The target is the tRNA-binding domain of methionine–tRNA ligase from Helicobacter pylori. Its site spans strands and loops that mix charged and hydrophobic residues, and the binder is an antibody Fv.

Target sequence: DFKKVEIKVGLIKEAQRIEKSNKLLRLKVDLGENRLRQIISGIALDYEPESLVGQMVCVVANLKPAKLMGEMSEGMILAVRDNDNLALISPTREKIAGSLIS

Starting binder: VH: QVQLVQSGAEVKKPGASVKVSCKASGYTFTSYAMHWVRQAPGQGLEWMGYIFLFTGITKYAQNFQDRVTMTRDTSISTAYMELSRLRSDDTAVYYCAREFQPAGGDELDYWGQGTTVTVSS VL: DIVMSQSPSSLSASVGDRVTITCKSSQSLLLSQSGKNLLAWYQQKPGKSPKLLIYWASNRESGVPDRFSGSGSGTDFTLTISSLQPEDFATYYCQQALIYSTFGQGTKLEIK

Backbone model:
């Protein structure tokens, strides 16, 4: 079952609040695909958009796209939480966007 | 037709756990957050938290933080709420409710029928 | 937590009356990025799940009769029923929907 999930390193290039939502951010993420993926993530209560630009994250890249608040999301950014604190997962060293995680 | 159908009534002893299910139909399950709200007998509504059904990201009300776990199984369009270390004052009707997306906050448009959980010695 | 204070706790009125229920939050409910106050009103009849009536303080949800209206901004909000009908017997709750949602304690409306 794990073999069906593709996790890649992504570089966040853009992050914006969604006007009507205090909970969702719109992210544009480079996965080495010659385009940015739009990913909608429920992390607005935990992160300011400005702090995310330039961050590397781990992305589940082979999910069926979903529509959230009328916006298409083409992946899922991996996070961990303890209690009510959420943190994004990032490589401990700089990697190329699109690198496969195993 | 949007429907949220919850699992049946539960009777539990103090210290046990309960897991309530909420099966959704009539809409795209993963496009929404699911909230859980409870109501003790004769009392008002108490918000417990939500789960974004696409990602599994959760937020819990402070007083449930250490006892509640919200999960989902997207393959069967079902959300779950588990409450551990039950006490007699956890006796309540537990509702799942779908987030009302046009408003963009924690507003709730469709509610399950409620699941009565009774905690007694 | 944002505390929601609802008044009155109970209310008795006749069919045709105009009734007013107030709700006050301990903090502003304005979401600055949208300009909307994230305050909702719900109706709950005995033995039933709550029903969303009003969102953004003043917007009626689909299918809600126009005798229900909401007003207010910031911290002070009002639900008005302009001509009470027999089917309006219920308990009414306000909800702050801004962050870590909380509900008012409810107003039980009884029809004489």
């Amino acid at each position: 079952d794990f073999k069906k999930v593709e996790i890649k390193v992504g570089l966040i290039k853009e992050a914006q609040r969604i006007e009507k939502s205090n909970k969702l951010l719109r992210l544009k993420v480079d996965l080495g695909e010659n385009r940015l993926r739009q990913i909608i993530s429920g992390i607005a209560l935990d992160y300011e958009p400005e702090s995310l630009v330039g961050q590397m994250v781990c992305v589940v890249a082979n999910l069926k796209p979903a529509k959230l608040m009328g916006e298409m999301s083409e992946g899922m950014i991996l996070a961990v939480r303890d209690n009510d604190n959420l943190a994004l997962i990032s490589p401990t060293r700089e990697k190329i966007a699109g690198s496969l995680i195993s | 037709q949007v429907q949220l159908v919850q699992s049946g009534a539960e009777v539990k002893k103090p210290g046990a756990s309960v897991k309530v299910s909420c099966k959704a139909s009539g809409y795209t399950f993963t496009s929404y957050a699911m909230h859980w709200v409870r109501q003790a007998p004769g009392q008002g509504l108490e918000w417990m938290g939500y789960i974004f059904l696409f990602t599994g990201i959760t937020k819990y009300a402070q007083n449930f933080q250490d006892r509640v776990t919200m999960t989902r199984d997207t393959s069967i369009s079902t959300a779950y709420m588990e409450l551990s270390r039950l006490r007699s004052d956890d006796t309540a009707v537990y509702y799942c409710a779908r987030e009302f997306q046009p408003a963009g906050g924690d507003e709730l448009d469709y509610w399950g029928q409620g699941t009565t959980v009774t905690v007694s010695s | 937590d944002i505390v929601m204070s609802q008044s009155p706790s109970s209310l008795s009125a006749s069919v045709g009356d105009r009734v007013t229920i107030t709700c006050k939050s301990s903090q502003s409910l304005l979401l600055s990025q949208s300009g909307k106050n994230l305050l909702a009103w719900y109706q709950q009849k005995p033995g039933k799940s709550p029903k969303l009536l009003i969102y953004w303080a003043s917007n009626r949800e689909s299918g809600v009769p126009d005798r229900f209206s909401g007003s207010g901004s910031g911290t002070d909000f009002t639900l008005t029923i302009s001509s009470l009908q027999p089917e309006d017997f219920a308990t009414y709750y306000c909800q702050q929907a801004l962050i870590y949602s909380t509900f008012g304690q409810g107003t039980k409306l009884e029809i004489k």

Numbering runs sequentially along each chain, and residues marked heavy-chain or light-chain are the binder's. All structures and outcomes here are computed predictions, untested by experiment. Each variant is compared with the baseline, the best design so far.

Heavy-chain Gln101 rests against target Met69. Does changing glutamine 101 to glycine raise, lower or preserve binding?

Result: It lowers predicted binding. The variant has no reliable pose, but glycine presumably gives up the packing against the methionine.

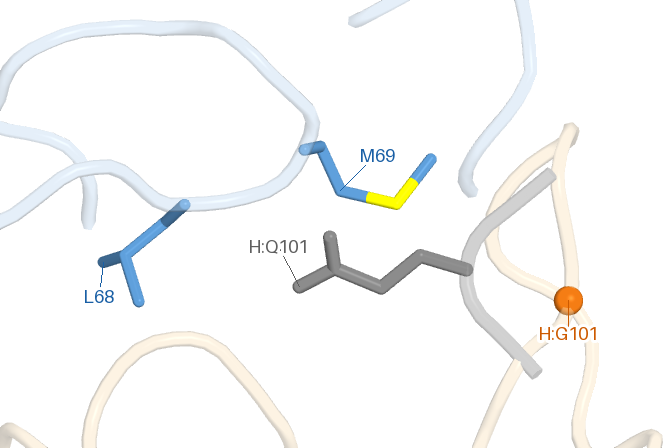
Heavy-chain glutamine 101 (gray) to glycine (orange), overlaid on the baseline pose, with target Leu68 and Met69 (blue). Dashes in these pictures mark polar contacts in a single prediction; the text goes by what most predictions agree on, which may be fewer bonds.

Heavy-chain Phe54 packs against target Leu63 and Ala66. How does the phenylalanine 54 to valine variant bind compared with the baseline?

Result: It is predicted to bind more weakly. Its placement is uncertain, but valine probably cannot cover this hydrophobic patch as the ring does.

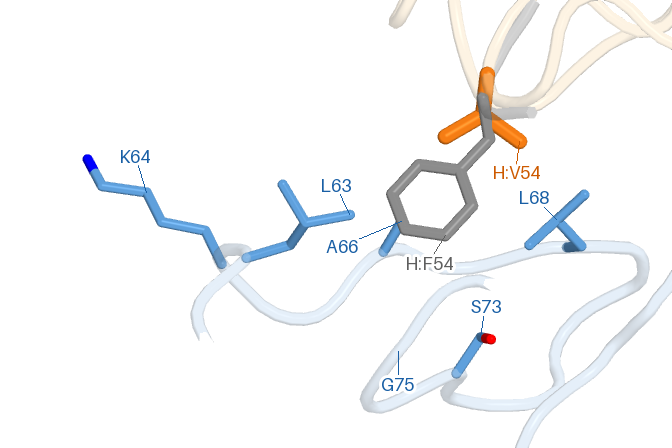
Heavy-chain phenylalanine 54 to valine, near target Leu63, Ala66 and Leu68.

Light-chain Ile99 contacts target Leu45. If only variants that improve binding are worth making, does isoleucine 99 to serine qualify?

Result: It does not; predicted binding falls. No dependable pose emerges, though a small polar residue is likely a poor partner for leucine.

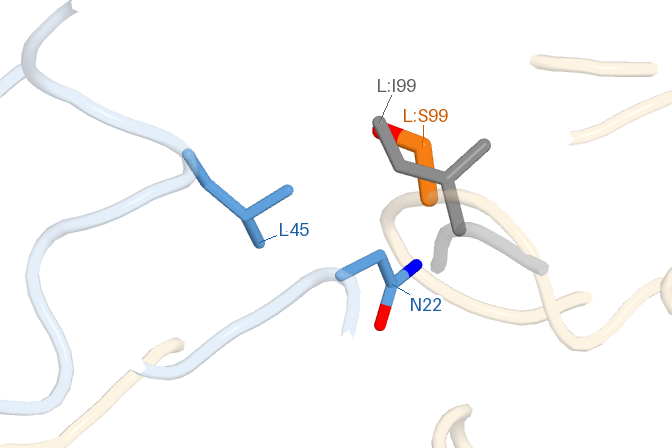
Light-chain isoleucine 99 to serine, with target Asn22 and Leu45.

Heavy-chain Pro102, in CDR-H3, grazes target Lys20. Does proline 102 to glutamate give the target a stronger partner?

Result: Yes, a stronger one is predicted, and it becomes the baseline. Glutamate also only grazes the lysine, so contacts do not explain the gain. Charge attraction or a freer backbone may contribute.

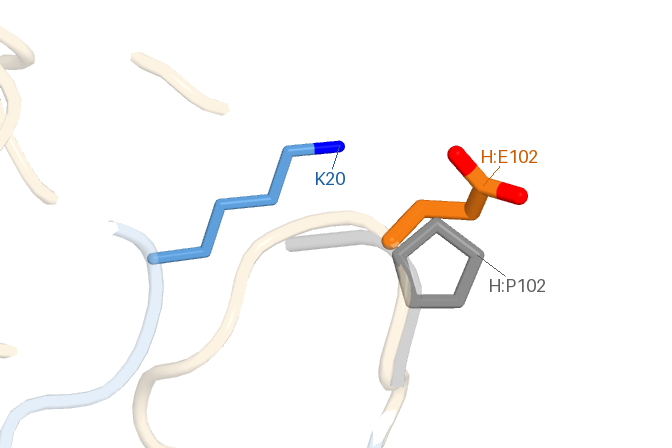
Heavy-chain proline 102 to glutamate, with target Lys20.

In this baseline, heavy-chain Phe52 lies against target Leu24. Does phenylalanine 52 to histidine reduce affinity?

Result: Yes, predicted affinity drops sharply. Without a trustworthy pose the reason is tentative, but the smaller, more polar ring may suit the leucine poorly.

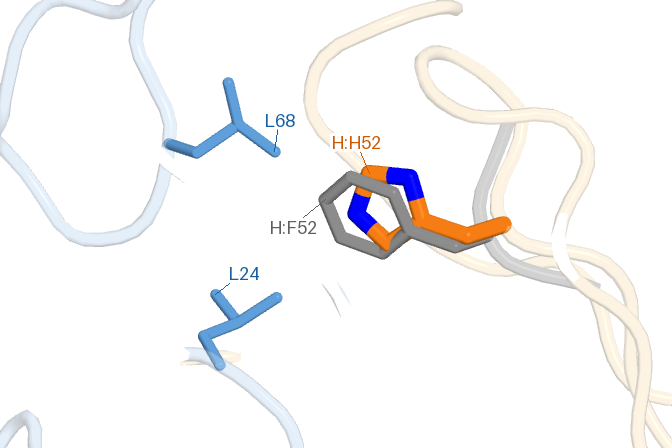
Heavy-chain phenylalanine 52 to histidine, with target Leu24 and Leu68.

Heavy-chain Phe54 still covers target Leu63 and Ala66. Does phenylalanine 54 to isoleucine raise, lower or preserve binding?

Result: It greatly lowers predicted binding, and the pose is unresolved. Isoleucine and valine are both hydrophobic, which suggests that the ring's flat shape or reach matters too.

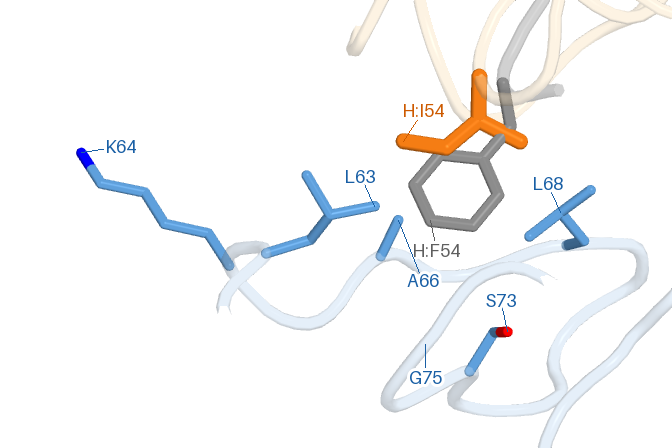
Heavy-chain phenylalanine 54 to isoleucine, near target Leu63, Ala66 and Leu68.

Light-chain Leu38, in CDR-L1, makes no consistent target contact. How does the leucine 38 to tyrosine variant compare with the baseline?

Result: It is predicted to bind more tightly and is carried forward. Tyrosine hydrogen-bonds to the backbone of target Lys20, its longer, hydroxyl-tipped side chain apparently bridging a gap that leucine cannot.

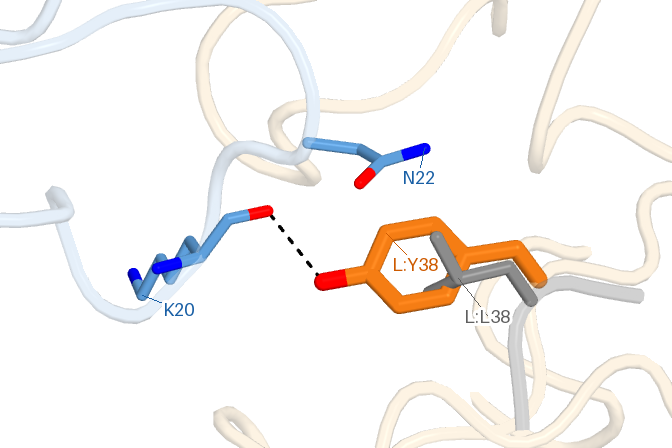
Light-chain leucine 38 to tyrosine, with target Lys20 and Asn22.

Light-chain Gln33 packs against target Arg17 and Glu19 and hydrogen-bonds to the backbone of Ile18 and Ser21. Does glutamine 33 to arginine qualify as an improvement?

Result: It qualifies; predicted binding rises, and this is the new baseline. Arginine keeps those contacts and adds hydrogen bonds to target Asn22 and the Glu19 backbone, while light-chain Tyr100 gains contact with target Leu45. These additions seem to outweigh placing a positive charge near target Arg17.

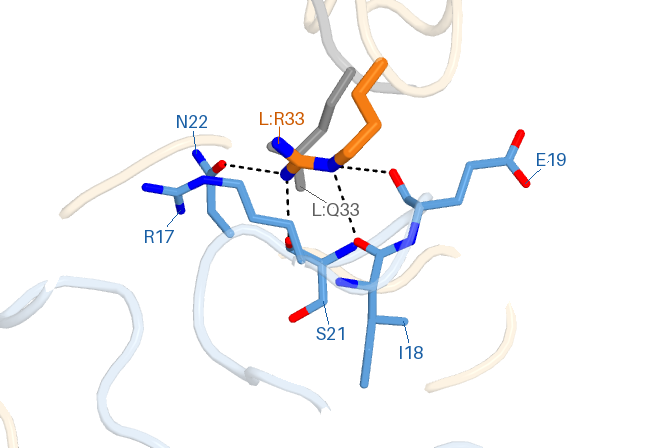
Light-chain glutamine 33 to arginine, with target Arg17, Ile18, Glu19, Ser21 and Asn22.

Heavy-chain Phe54 presents its ring to target Leu63 and Ala66. Does phenylalanine 54 to glycine make a stronger partner?

Result: No, a weaker one is predicted. Glycine loses both contacts and only brushes target Met76. As with valine and isoleucine, the missing ring is the likely cause.

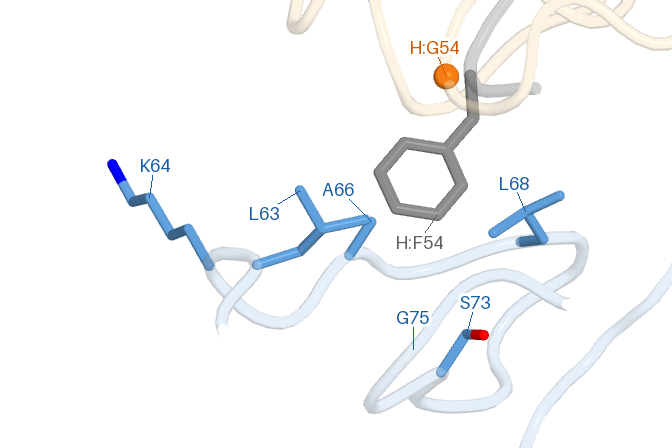
Heavy-chain phenylalanine 54 to glycine, near target Leu63, Ala66 and Leu68.

The backbone of heavy-chain Gly105 hydrogen-bonds to target Lys23. Does glycine 105 to tryptophan reduce affinity?

Result: Yes, computed affinity falls steeply, and the variant cannot be placed with confidence. The bulky ring may crowd CDR-H3, where heavy-chain Glu99 and Asp106 form salt bridges with the same lysine.

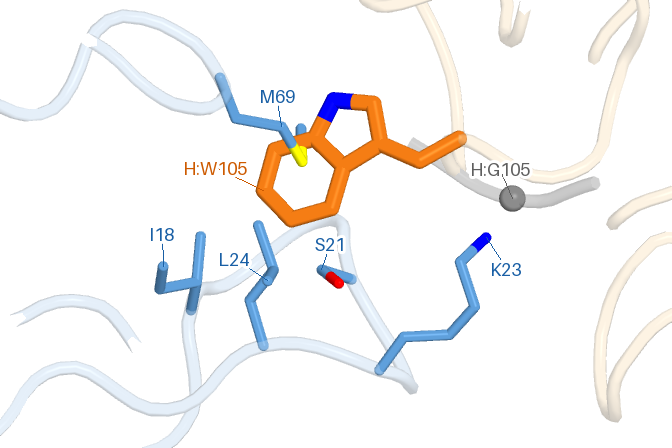
Heavy-chain glycine 105 to tryptophan, overlaid on the baseline pose, near target Ser21, Lys23 and Leu24.

Heavy-chain Tyr50 leans against target Lys23. Does tyrosine 50 to asparagine raise, lower or preserve binding?

Result: It lowers predicted binding by a wide margin. The pose is uncertain, but asparagine probably cannot replace the broad aromatic surface beside the lysine.

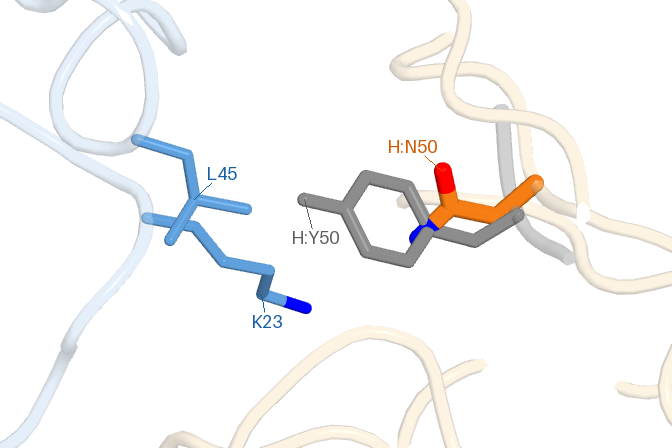
Heavy-chain tyrosine 50 to asparagine, with target Lys23 and Leu45.

Light-chain Leu31 lightly contacts target Glu19 and Asn22. How does the leucine 31 to phenylalanine variant bind relative to the baseline?

Result: It is expected to bind more weakly. The ring packs against target Lys20, Ser21 and Asn22, but light-chain Arg33 loses its hydrogen bonds to target Asn22 and the Glu19 backbone. The added packing seems to come at its neighbor's expense.

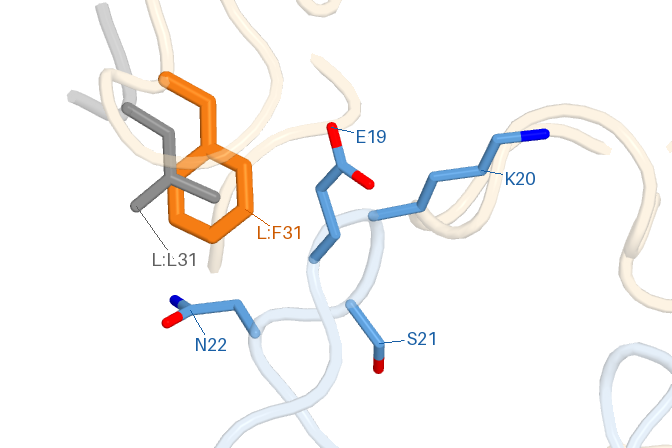
Light-chain leucine 31 to phenylalanine, with target Glu19 through Asn22.

Light-chain Ser34 sits against target Glu19. On a budget reserved for improvements, does serine 34 to isoleucine qualify?

Result: It does not; predicted binding falls sharply. Isoleucine keeps the contact, but light-chain Arg33 loses its packing with target Glu19 and its hydrogen bond to Asn22, and light-chain Tyr100 leaves target Leu45. A branched hydrophobic residue may fit poorly here and displace the loop.

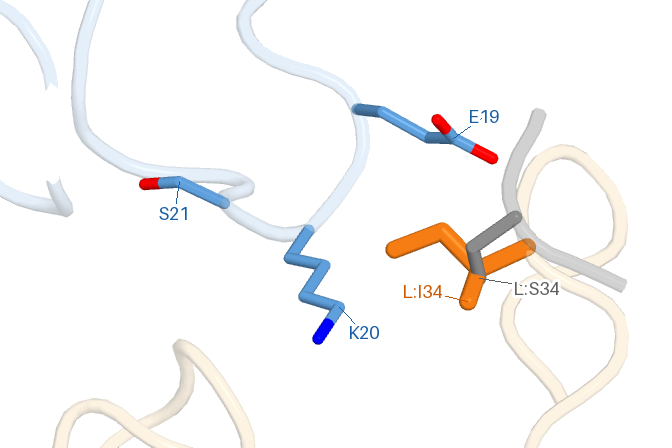
Light-chain serine 34 to isoleucine, with target Glu19, Lys20 and Ser21.

Heavy-chain Thr55, in CDR-H2, touches target Met76. Does threonine 55 to methionine give the target a stronger partner?

Result: Yes, the prediction is stronger binding, and the substitution joins the baseline. Methionine retains target Met76 and also reaches Ser41 and Leu68. Its long, flexible side chain probably fills space that threonine leaves open.

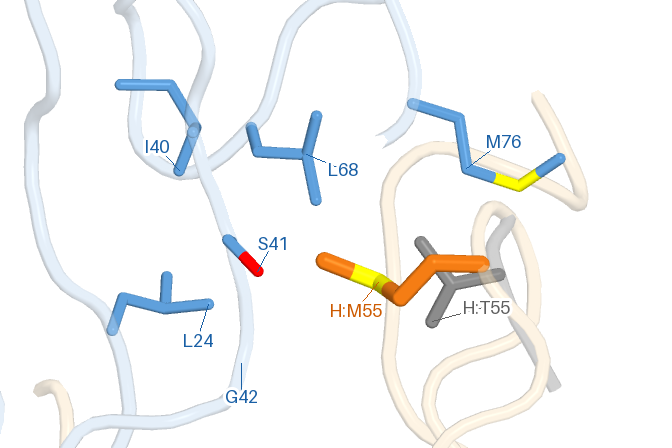
Heavy-chain threonine 55 to methionine, near target Ser41, Leu68 and Met76.

Heavy-chain Phe52 now contacts target Lys23, Leu24 and Gly42. On this baseline, does phenylalanine 52 to histidine reduce affinity?

Result: Yes, predicted affinity again drops steeply. Histidine contacts target Leu68 instead, and heavy-chain Met55 trades target Met76 for Gly42. The same outcome on two baselines suggests a real preference for the nonpolar ring.

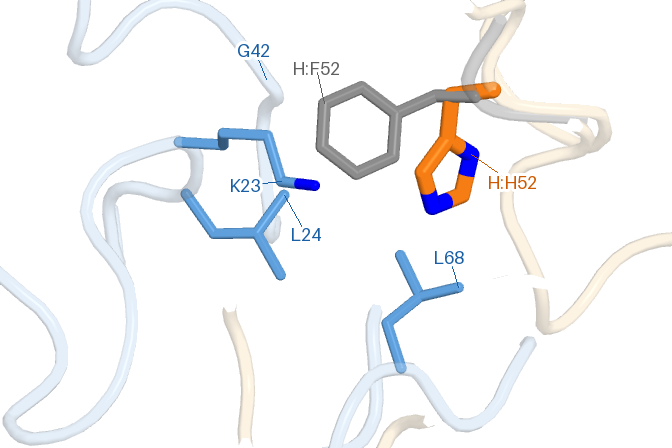
Heavy-chain phenylalanine 52 to histidine, with target Lys23, Leu24, Gly42 and Leu68.

Light-chain Ser34 remains against target Glu19. Does serine 34 to asparagine raise, lower or preserve binding?

Result: It lowers predicted binding. Asparagine hydrogen-bonds to the target Glu19 backbone, but light-chain Arg33 loses its packing there and its bonds to the backbone of target Ile18 and Glu19. As with isoleucine, a larger residue seems to unsettle the arginine.

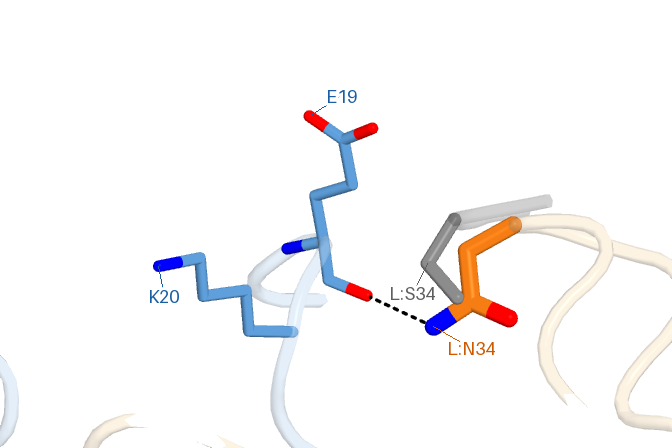
Light-chain serine 34 to asparagine, with target Glu19 and Lys20.

Light-chain Leu98, in CDR-L3, hydrogen-bonds through its backbone to target Asn22. How does the leucine 98 to tyrosine variant compare with the baseline?

Result: It is predicted to bind about equally well, so the baseline keeps leucine. The hydrogen bond persists, probably because it needs no particular side chain. Light-chain Leu31 gains packing against target Asn22 without evident benefit.

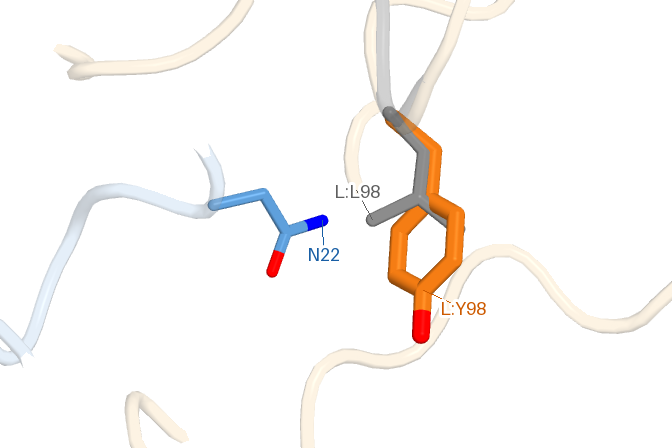
Light-chain leucine 98 to tyrosine, with target Asn22.

The best design overall combines heavy-chain proline 102 to glutamate and threonine 55 to methionine with light-chain leucine 38 to tyrosine and glutamine 33 to arginine. It is predicted to bind far better than the start, with a confidently modelled interface.

Final binder: VH: QVQLVQSGAEVKKPGASVKVSCKASGYTFTSYAMHWVRQAPGQGLEWMGYIFLFMGITKYAQNFQDRVTMTRDTSISTAYMELSRLRSDDTAVYYCAREFQEAGGDELDYWGQGTTVTVSS VL: DIVMSQSPSSLSASVGDRVTITCKSSQSLLLSRSGKNYLAWYQQKPGKSPKLLIYWASNRESGVPDRFSGSGSGTDFTLTISSLQPEDFATYYCQQALIYSTFGQGTKLEIK

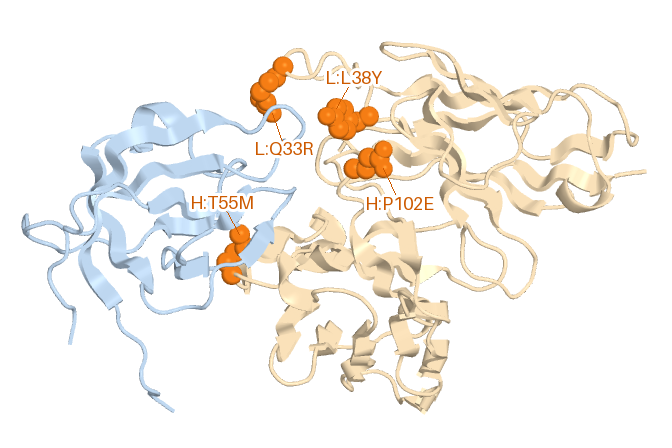
The final complex, with the target pale blue, the binder pale orange and the side chains that differ from the start as orange spheres.

Against this target, the predictions favor a binder that surrounds target Lys23, with acidic heavy-chain Glu99 and Asp106, aromatic heavy-chain Tyr50 and Phe52, and compact heavy-chain Gly105. The hydrophobic surfaces favor well-matched shapes: heavy-chain Phe54 on target Leu63 and Ala66, heavy-chain Met55 on target Leu68 and Met76, heavy-chain Gln101 on target Met69, and light-chain Ile99 on target Leu45.

Along target Ile18 to Ser21, the predictions favor long side chains that hydrogen-bond to the backbone, namely light-chain Arg33 and Tyr38, with a small serine at light-chain 34. Glutamate is preferred to proline at heavy-chain 102, for less certain reasons. The models argue against replacing the CDR-H2 aromatics, shortening the packing side chains, or adding bulk at heavy-chain 105 or light-chain 31 and 34, even when the larger residue makes a new contact of its own.